Interviewer: The binder covers a mostly helical surface on a thioredoxin domain-containing protein from Bacillales.

The target sequence is: MTELNEPELLNELETAGQPLVVFVYTPLCGTCKAARRMLEVAEHLLPFTVAVVAANVNMMPGVVSKYRISSVPALMVVPGSRDVAPVIHYSLGSVERILEYIRSVTS

The starting minibinder is: SRPEEFKRHLKELIRIYKEERSAEKMRRYTEEKVPERFKKLFFDFVEMFENGELEQAMAGFNFDN

Co-folded model of the target and the binder:
């Protein structure tokens, strides 16, 4: 899972391409560790191309403010066209829930 | 294919979890059968079993489709 800094992440959020999934986390966060593992499972189960990236919430104050990210772990899902705002999910308790979120932007 | 290979191994790990309830057997399967590229994630899943977290993580997931 590729780690992005804030300028890289802003570019990905604004540039049409693959559907984008952003895992927003902080180091030393137990629930973030579990959610990352479930996202990695989901990534291996997807039969199509989705860009899956990670970003440290402490290093991206502009993105946090712009998209009103209120807690971690968070999952931002964005359609390939980038013509709608990201949908941000905080309920990351199972692999199936994560797959549902990702499928919502890949159709 | 890679998704089908991953799914096959994950299905077997979860079968061991459900039927045998043994972290040792899950770990042994991972060591002996799981391709190296998936091993870290599978060992992390064994750890989730040991911590009582695996049932929630896999809630609602259907391997038979």
């Amino acid at each position: 899972m590729t780690e992005l800094n804030e300028p890289e992440l802003l570019n990905e959020l604004e540039t049409a391409g693959q559907p984008l999934v952003v895992f927003v986390y902080t180091p030393l966060c137990g629930t973030c560790k579990a959610a990352r593992r479930m996202l990695e499972v989901a990534e291996h189960l997807l039969p199509f191309t989705v860009a899956v990236v990670a970003a440290n919430v402490n290093m991206m104050p502009g993105v946090v403010s712009k998209y009103r990210i209120s807690s971690v772990p968070a999952l931002m899902v964005v359609p390939g066209s980038r013509d709608v705002a990201p949908v941000i999910h905080y309920s990351l308790g199972s692999v199936e829930r994560i797959l549902e979120y990702i499928r919502s932007v890949t159709s | 294919s890679r998704p089908e290979e991953f799914k096959r191994h994950l299905k077997e790990l979860i079968r061991i979890y459900k039927e045998e309830r043994s972290a040792e057997k899950m770990r042994r399967y991972t060591e002996e059968k799981v391709p190296e590229r998936f091993k870290k994630l599978f060992f992390d899943f064994v750890e989730m079993f040991e911590n009582g977290e695996l049932e929630q993580a896999m809630a609602g997931f259907n391997f038979d489709n």

What does that surface offer?

Designer: A hydrophobic patch of target Met38, Val41, Leu45, Val95 and Leu99, bordered by Lys33, Arg37, Glu40 and His44. The structures and binding outcomes here are all predictions, with no affinity measurements behind them. Each variant is compared with its parent, the best design so far.

Interviewer: What happens with binder leucine 41 to phenylalanine and phenylalanine 61 to aspartate?

Designer: By the model, binding is far less likely. In the parent, Leu41 rests against target Glu40 and Val41, while Phe61 covers target Leu45, Val95 and Leu99. The variant cannot be placed reliably. A charge on that hydrophobic patch is plausibly costly, but either substitution could be responsible.

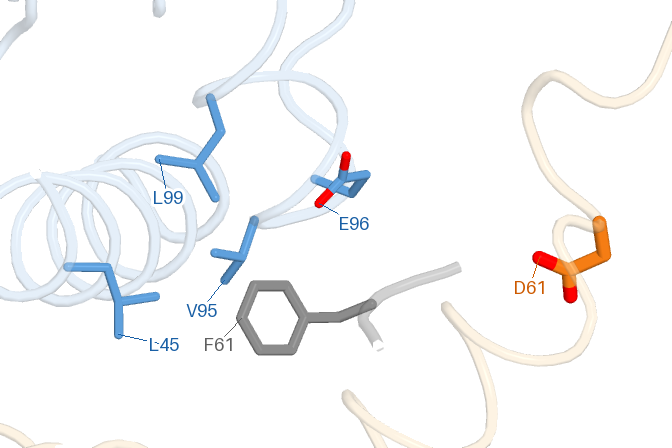
Phenylalanine 61 to aspartate, overlaid on the parent's pose, with the old side chain gray, the new orange, and target Leu45, Val95, Glu96 and Leu99 blue. Dashes in these pictures mark polar contacts in a single prediction; the text counts only contacts that most of the models share.

Interviewer: And aspartate 44 to glutamate with methionine 58 to tyrosine?

Designer: That variant is less likely to bind, by the model. The parent's Asp44 forms a salt bridge with target Arg37, and its Met58 grazes target Val95. Both replacements are larger, but without a dependable pose the cause stays unclear.

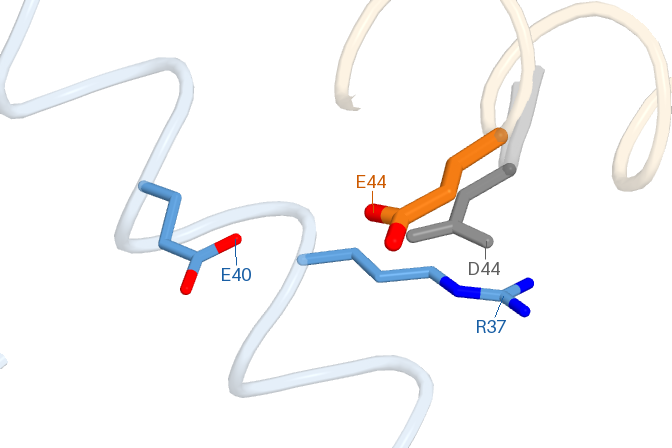
Aspartate 44 to glutamate, beside target Arg37 and Glu40.

Interviewer: What about alanine 57 to glutamate?

Designer: Predicted binding is about as likely as before, so the parent stays. Binder Ala57 touches target Met38 and makes a backbone hydrogen bond with target Val95. Glutamate meets target Ala34 instead, in a shifted pose where binder Gly60 takes over that bond, perhaps compensating.

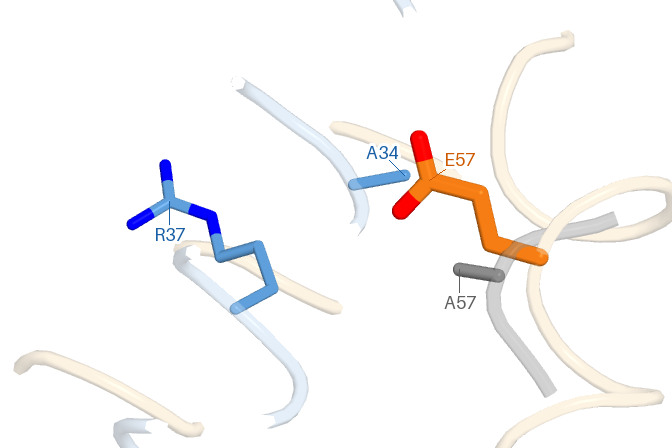
Alanine 57 to glutamate near target Ala34 and Arg37, with the parent overlaid on the new pose.

Interviewer: Lysine 40 to tryptophan?

Designer: The model makes binding less likely. Binder Lys40 has no steady partner, whereas tryptophan lies against target Glu40. That added contact does not explain the decline.

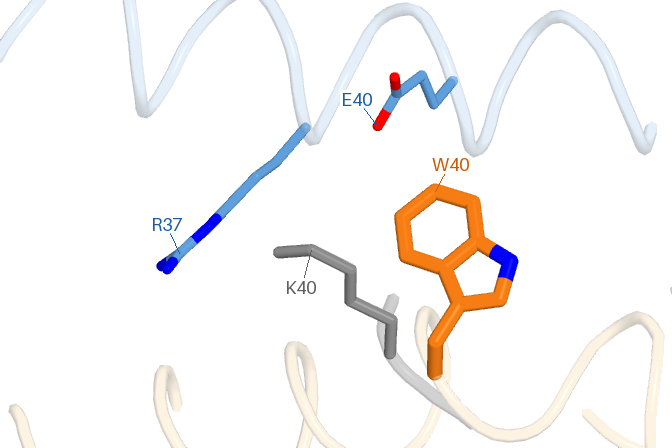
Lysine 40 to tryptophan, with target Arg37 and Glu40.

Interviewer: How about leucine 10 to valine plus glutamate 47 to serine?

Designer: This pair is predicted less likely to bind, and its pose is uncertain. Binder Leu10 only brushes target Val41, while binder Glu47 pairs with target Lys33. Serine cannot keep that salt bridge, though the smaller valine may also matter.

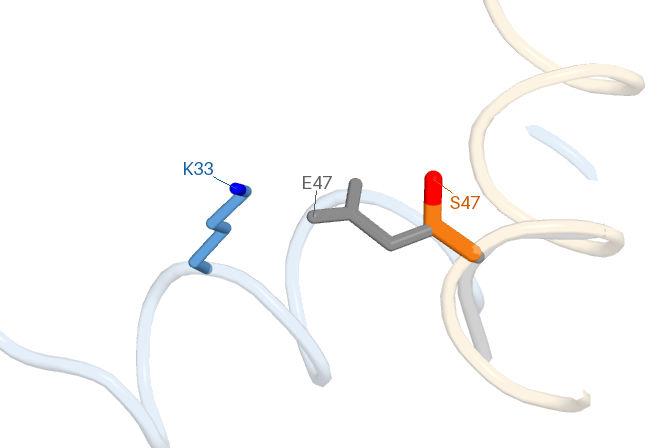
Glutamate 47 to serine near target Lys33, overlaid on the parent's pose.

Interviewer: And leucine 10 to lysine alone?

Designer: Binding becomes far less likely in the model, with no reliable placement. Since the leucine hardly reaches target Val41, I infer that it supports hydrophobic packing within the binder or at the interface's edge, where a charge would fit poorly.

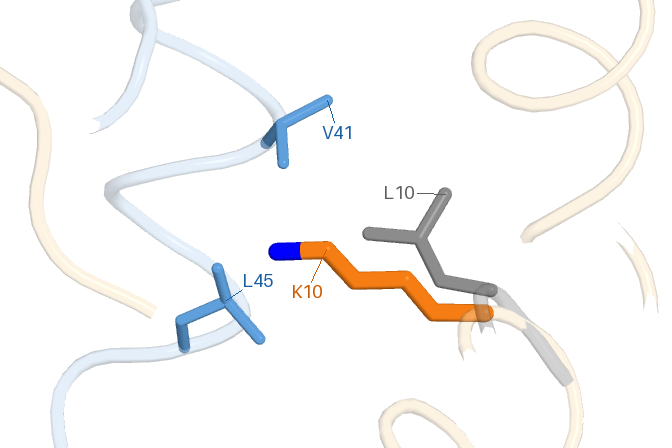
Leucine 10 to lysine near target Val41 and Leu45, overlaid on the parent's pose.

Interviewer: What does proline 3 to arginine do?

Designer: It is more likely to bind, by the model, and becomes the parent. Proline skims target His44, Leu45 and Leu46. Arginine lies along target Leu45, Leu46 and Pro47 and hydrogen-bonds to the backbone of that Leu45, so its reach and donor groups probably help. Binder Met58 also settles against target Val95.

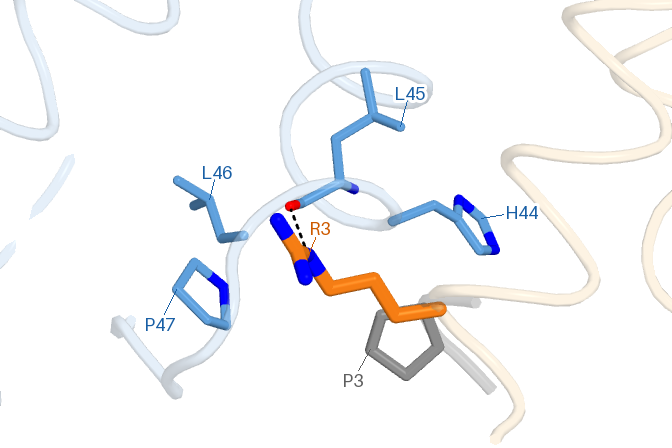
Proline 3 to arginine, with target His44, Leu45, Leu46 and Pro47.

Interviewer: Alanine 57 to phenylalanine?

Designer: That leaves the design less likely to bind, by the model. The ring contacts target Arg37 and Met38, but the pose shifts. Position 57 loses its backbone bond to target Val95, and binder Asp44 loses its salt bridge to target Arg37. New contacts elsewhere apparently fail to compensate.

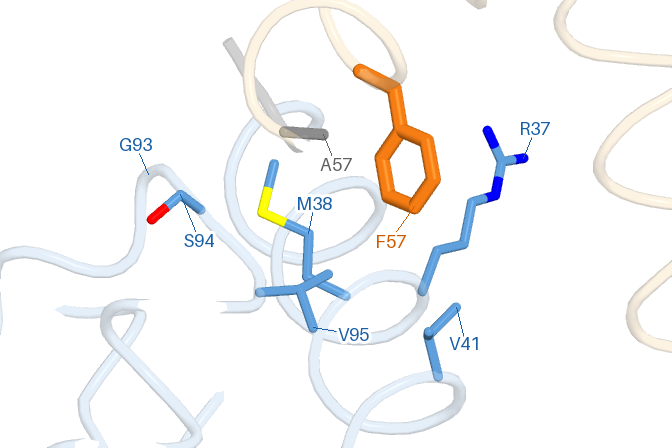
Alanine 57 to phenylalanine, among target Arg37, Met38, Val41 and Val95.

Interviewer: What about phenylalanine 45 to glutamine with methionine 48 to glutamine?

Designer: The model rates binding far less likely. Binder Phe45 presses on target Val41, which its replacement scarcely reaches, although binder Gln48 contacts target Arg37 more than methionine does. Lost hydrophobic cover is a plausible cause, but the two effects cannot be separated.

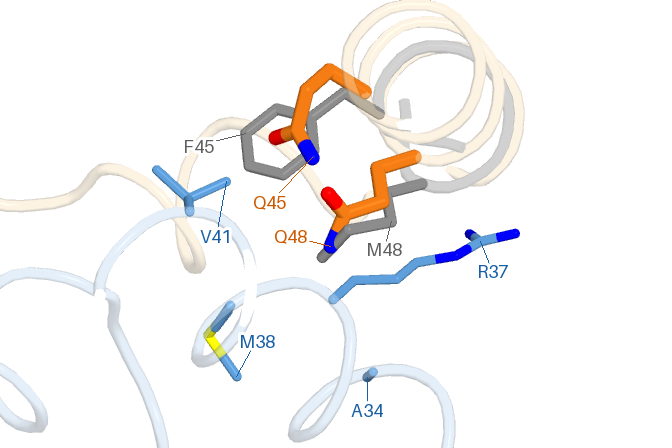
Phenylalanine 45 to glutamine and methionine 48 to glutamine, with target Ala34, Arg37, Met38 and Val41.

Interviewer: And phenylalanine 38 to glutamine?

Designer: It is less likely to bind, by the model. The phenylalanine sits against target His44, while glutamine makes only glancing contact, and binder Arg3 loses touch with target Pro47. The histidine ring seems to prefer a broad nonpolar neighbor.

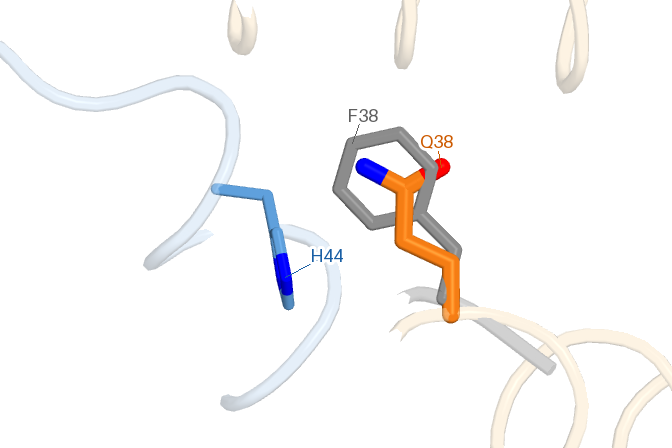
Phenylalanine 38 to glutamine, beside target His44.

Interviewer: How does phenylalanine 61 to leucine fare?

Designer: Binding is predicted to be more likely, and Leu61 joins Arg3 in the parent. Leucine keeps the contacts with target Leu45 and Val95 but gives up those with Glu96 and Leu99. A smaller hydrophobic group may fit more comfortably, though the contacts alone do not explain the gain.

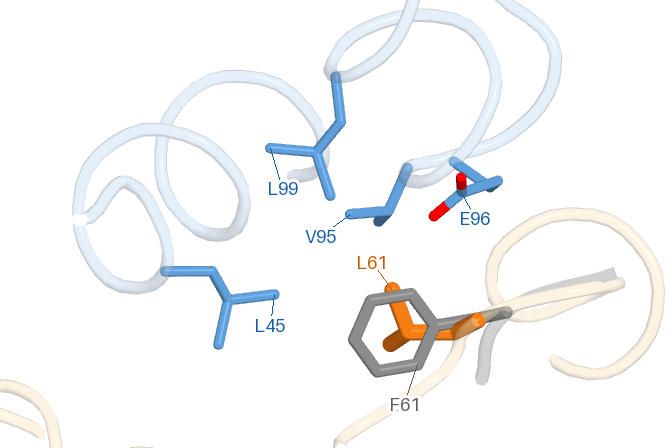
Phenylalanine 61 to leucine, with target Leu45, Val95, Glu96 and Leu99.

Interviewer: Arginine 3 to lysine together with aspartate 44 to glutamate?

Designer: By the model, this variant is far less likely to bind, despite preserving both charges. Lysine bonds to the backbone of target Leu46 and Phe48, giving up arginine's contacts with target Leu45 and Pro47. Binder Glu44 still pairs with target Arg37 but sits near the negative target Glu40. Either change could contribute.

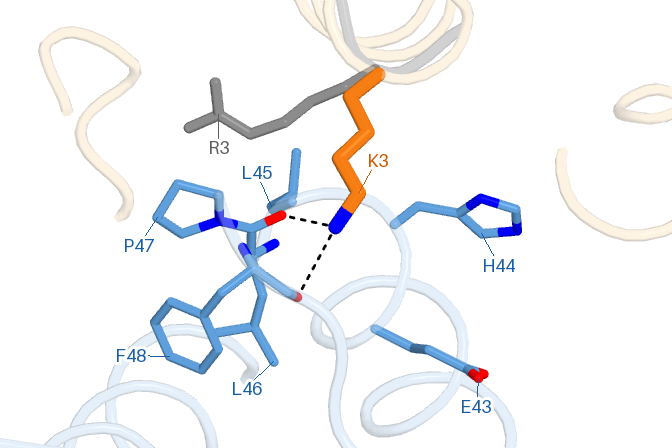
Arginine 3 to lysine, alongside target Glu43 through Phe48.

Interviewer: What of phenylalanine 45 to leucine with phenylalanine 63 to leucine?

Designer: The model finds it far more likely to bind, and both substitutions carry forward. Binder Leu45 stays against target Val41, and binder Leu63 reaches target Leu45, where the phenylalanine has no steady contact. Binder Glu47 also gains a salt bridge with target Lys33, and binder Met48 meets target Arg37. The interface may seat better, but neither leucine can take sole credit.

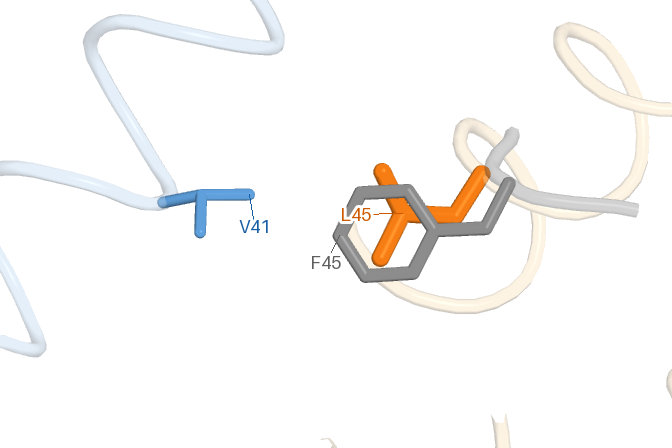
Phenylalanine 45 to leucine, beside target Val41.

Interviewer: Alanine 59 to serine?

Designer: The predicted likelihood of binding is about the same, and the parent stays. Either residue only grazes target Ser94 and Glu96, so the hydroxyl apparently adds little.

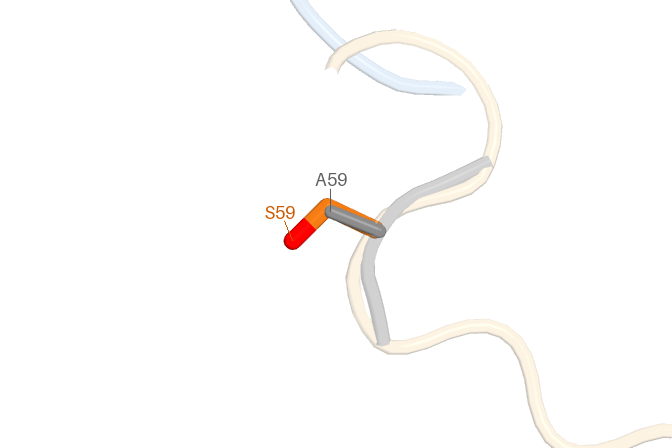
Alanine 59 to serine, with no target residue close enough to draw.

Interviewer: And arginine 28 to lysine with lysine 33 to glutamate?

Designer: Binding is about equally likely by the model, so neither is kept. Both positions lie on the binder's second helix and lack steady target contacts before and after, which may explain why even a charge reversal is tolerated.

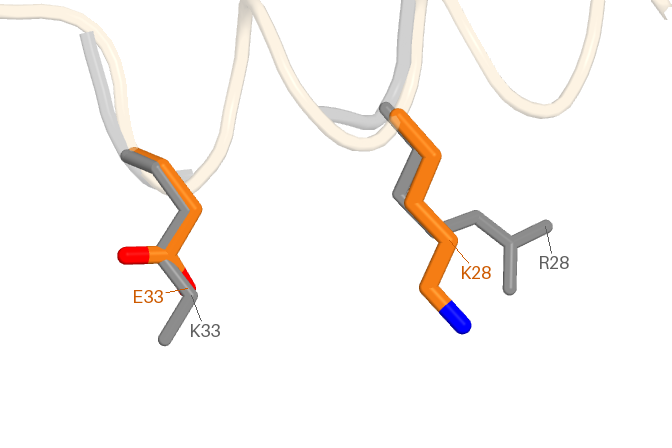
Arginine 28 to lysine and lysine 33 to glutamate, with no target residue within drawing range.

Interviewer: What about aspartate 44 to glutamate with alanine 57 to tyrosine?

Designer: That combination is less likely to bind, by the model. Tyrosine keeps alanine's contacts and adds target Ala34 and Gly93. Binder Glu44 still pairs with target Arg37, but binder Glu47 loses its bridge to target Lys33. That loss may matter, though I cannot assign it to either substitution.

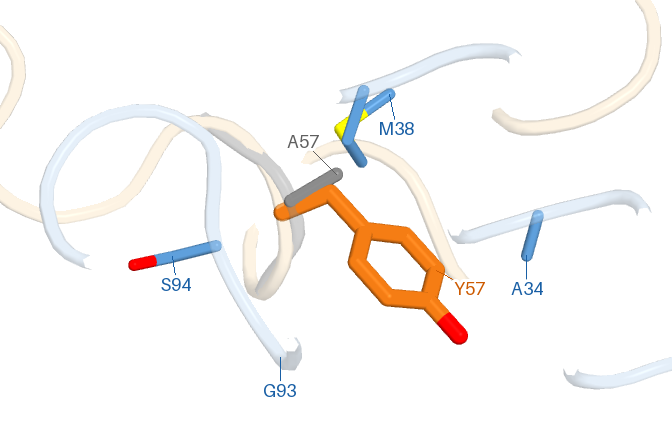
Alanine 57 to tyrosine, with target Ala34, Met38, Gly93 and Ser94.

Interviewer: Binder leucine 45 to methionine?

Designer: The model sees binding as about equally likely, and leucine stays. Both side chains rest on target Val41, suggesting that either nonpolar chain can fill this space.

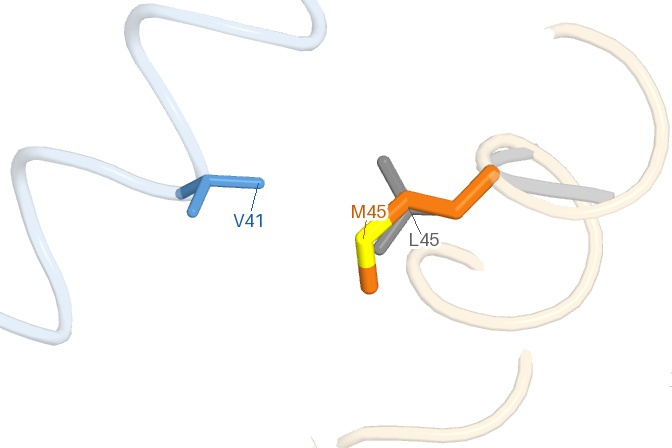
Leucine 45 to methionine, beside target Val41.

Interviewer: And leucine 41 to lysine with leucine 61 to lysine?

Designer: This variant is far less likely to bind, by the model, and adopts a different pose. Binder position 41 leaves target Glu40 and Val41 for His44 and the backbone of Glu43, Leu46 and Phe48. Position 61 loses target Leu45 and Val95 and finds no steady partner. The hydrophobic patch probably accommodates these charges poorly.

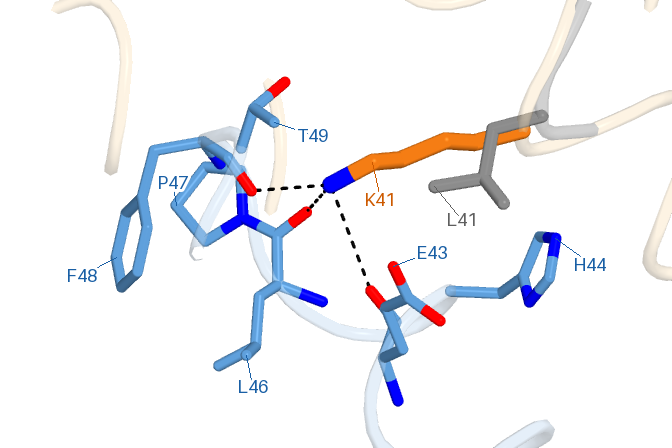
Leucine 41 to lysine near target Glu43, His44, Leu46 and Phe48, with the parent overlaid on the new pose.

Interviewer: Which design ranks best overall?

Designer: The one combining proline 3 to arginine with phenylalanines 45, 61 and 63 to leucine. It is predicted far more likely to bind than the start, with a confidently modelled interface.

Its sequence is: SRREEFKRHLKELIRIYKEERSAEKMRRYTEEKVPERFKKLFFDLVEMFENGELEQAMAGLNLDN

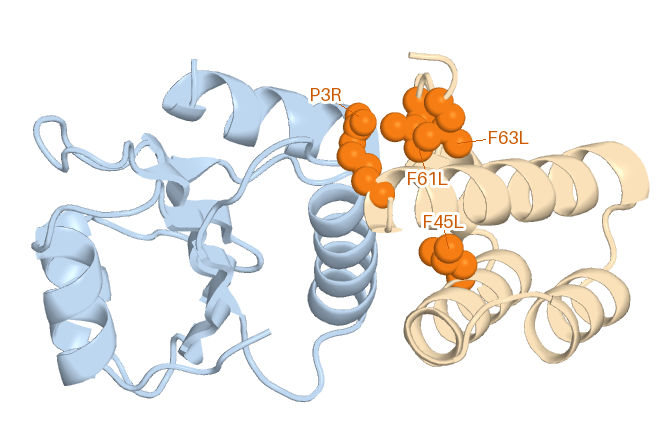
The final complex, with the target pale blue, the binder pale orange, and side chains that differ from the start as orange spheres.

Interviewer: So what does this target want from a binder?

Designer: The predictions favor hydrophobic cover over target Val41, Leu45 and Val95, supplied by binder Phe6 and leucines at 10, 41, 45, 61 and 63. Methionine also serves at 45, and leucine outranks phenylalanine at 61.

Around that center, they favor binder Arg3 reaching the backbone of target Leu45, binder Phe38 against target His44, and binder Ala57 bonding through its backbone to target Val95, although glutamate is tolerated at 57. The binder's acidic Asp44 and Glu47 complement target Arg37 and Lys33. Every variant with glutamate at 44 ranks lower, though each carries a second substitution.

They disfavor charges at binder position 10 or at 41 and 61 together, glutamine at 38 or at 45 and 48 together, and bulky rings at 40 or 57. Extra contact alone does not make predicted binding more likely, so match each side chain's size and chemistry to the surface it faces.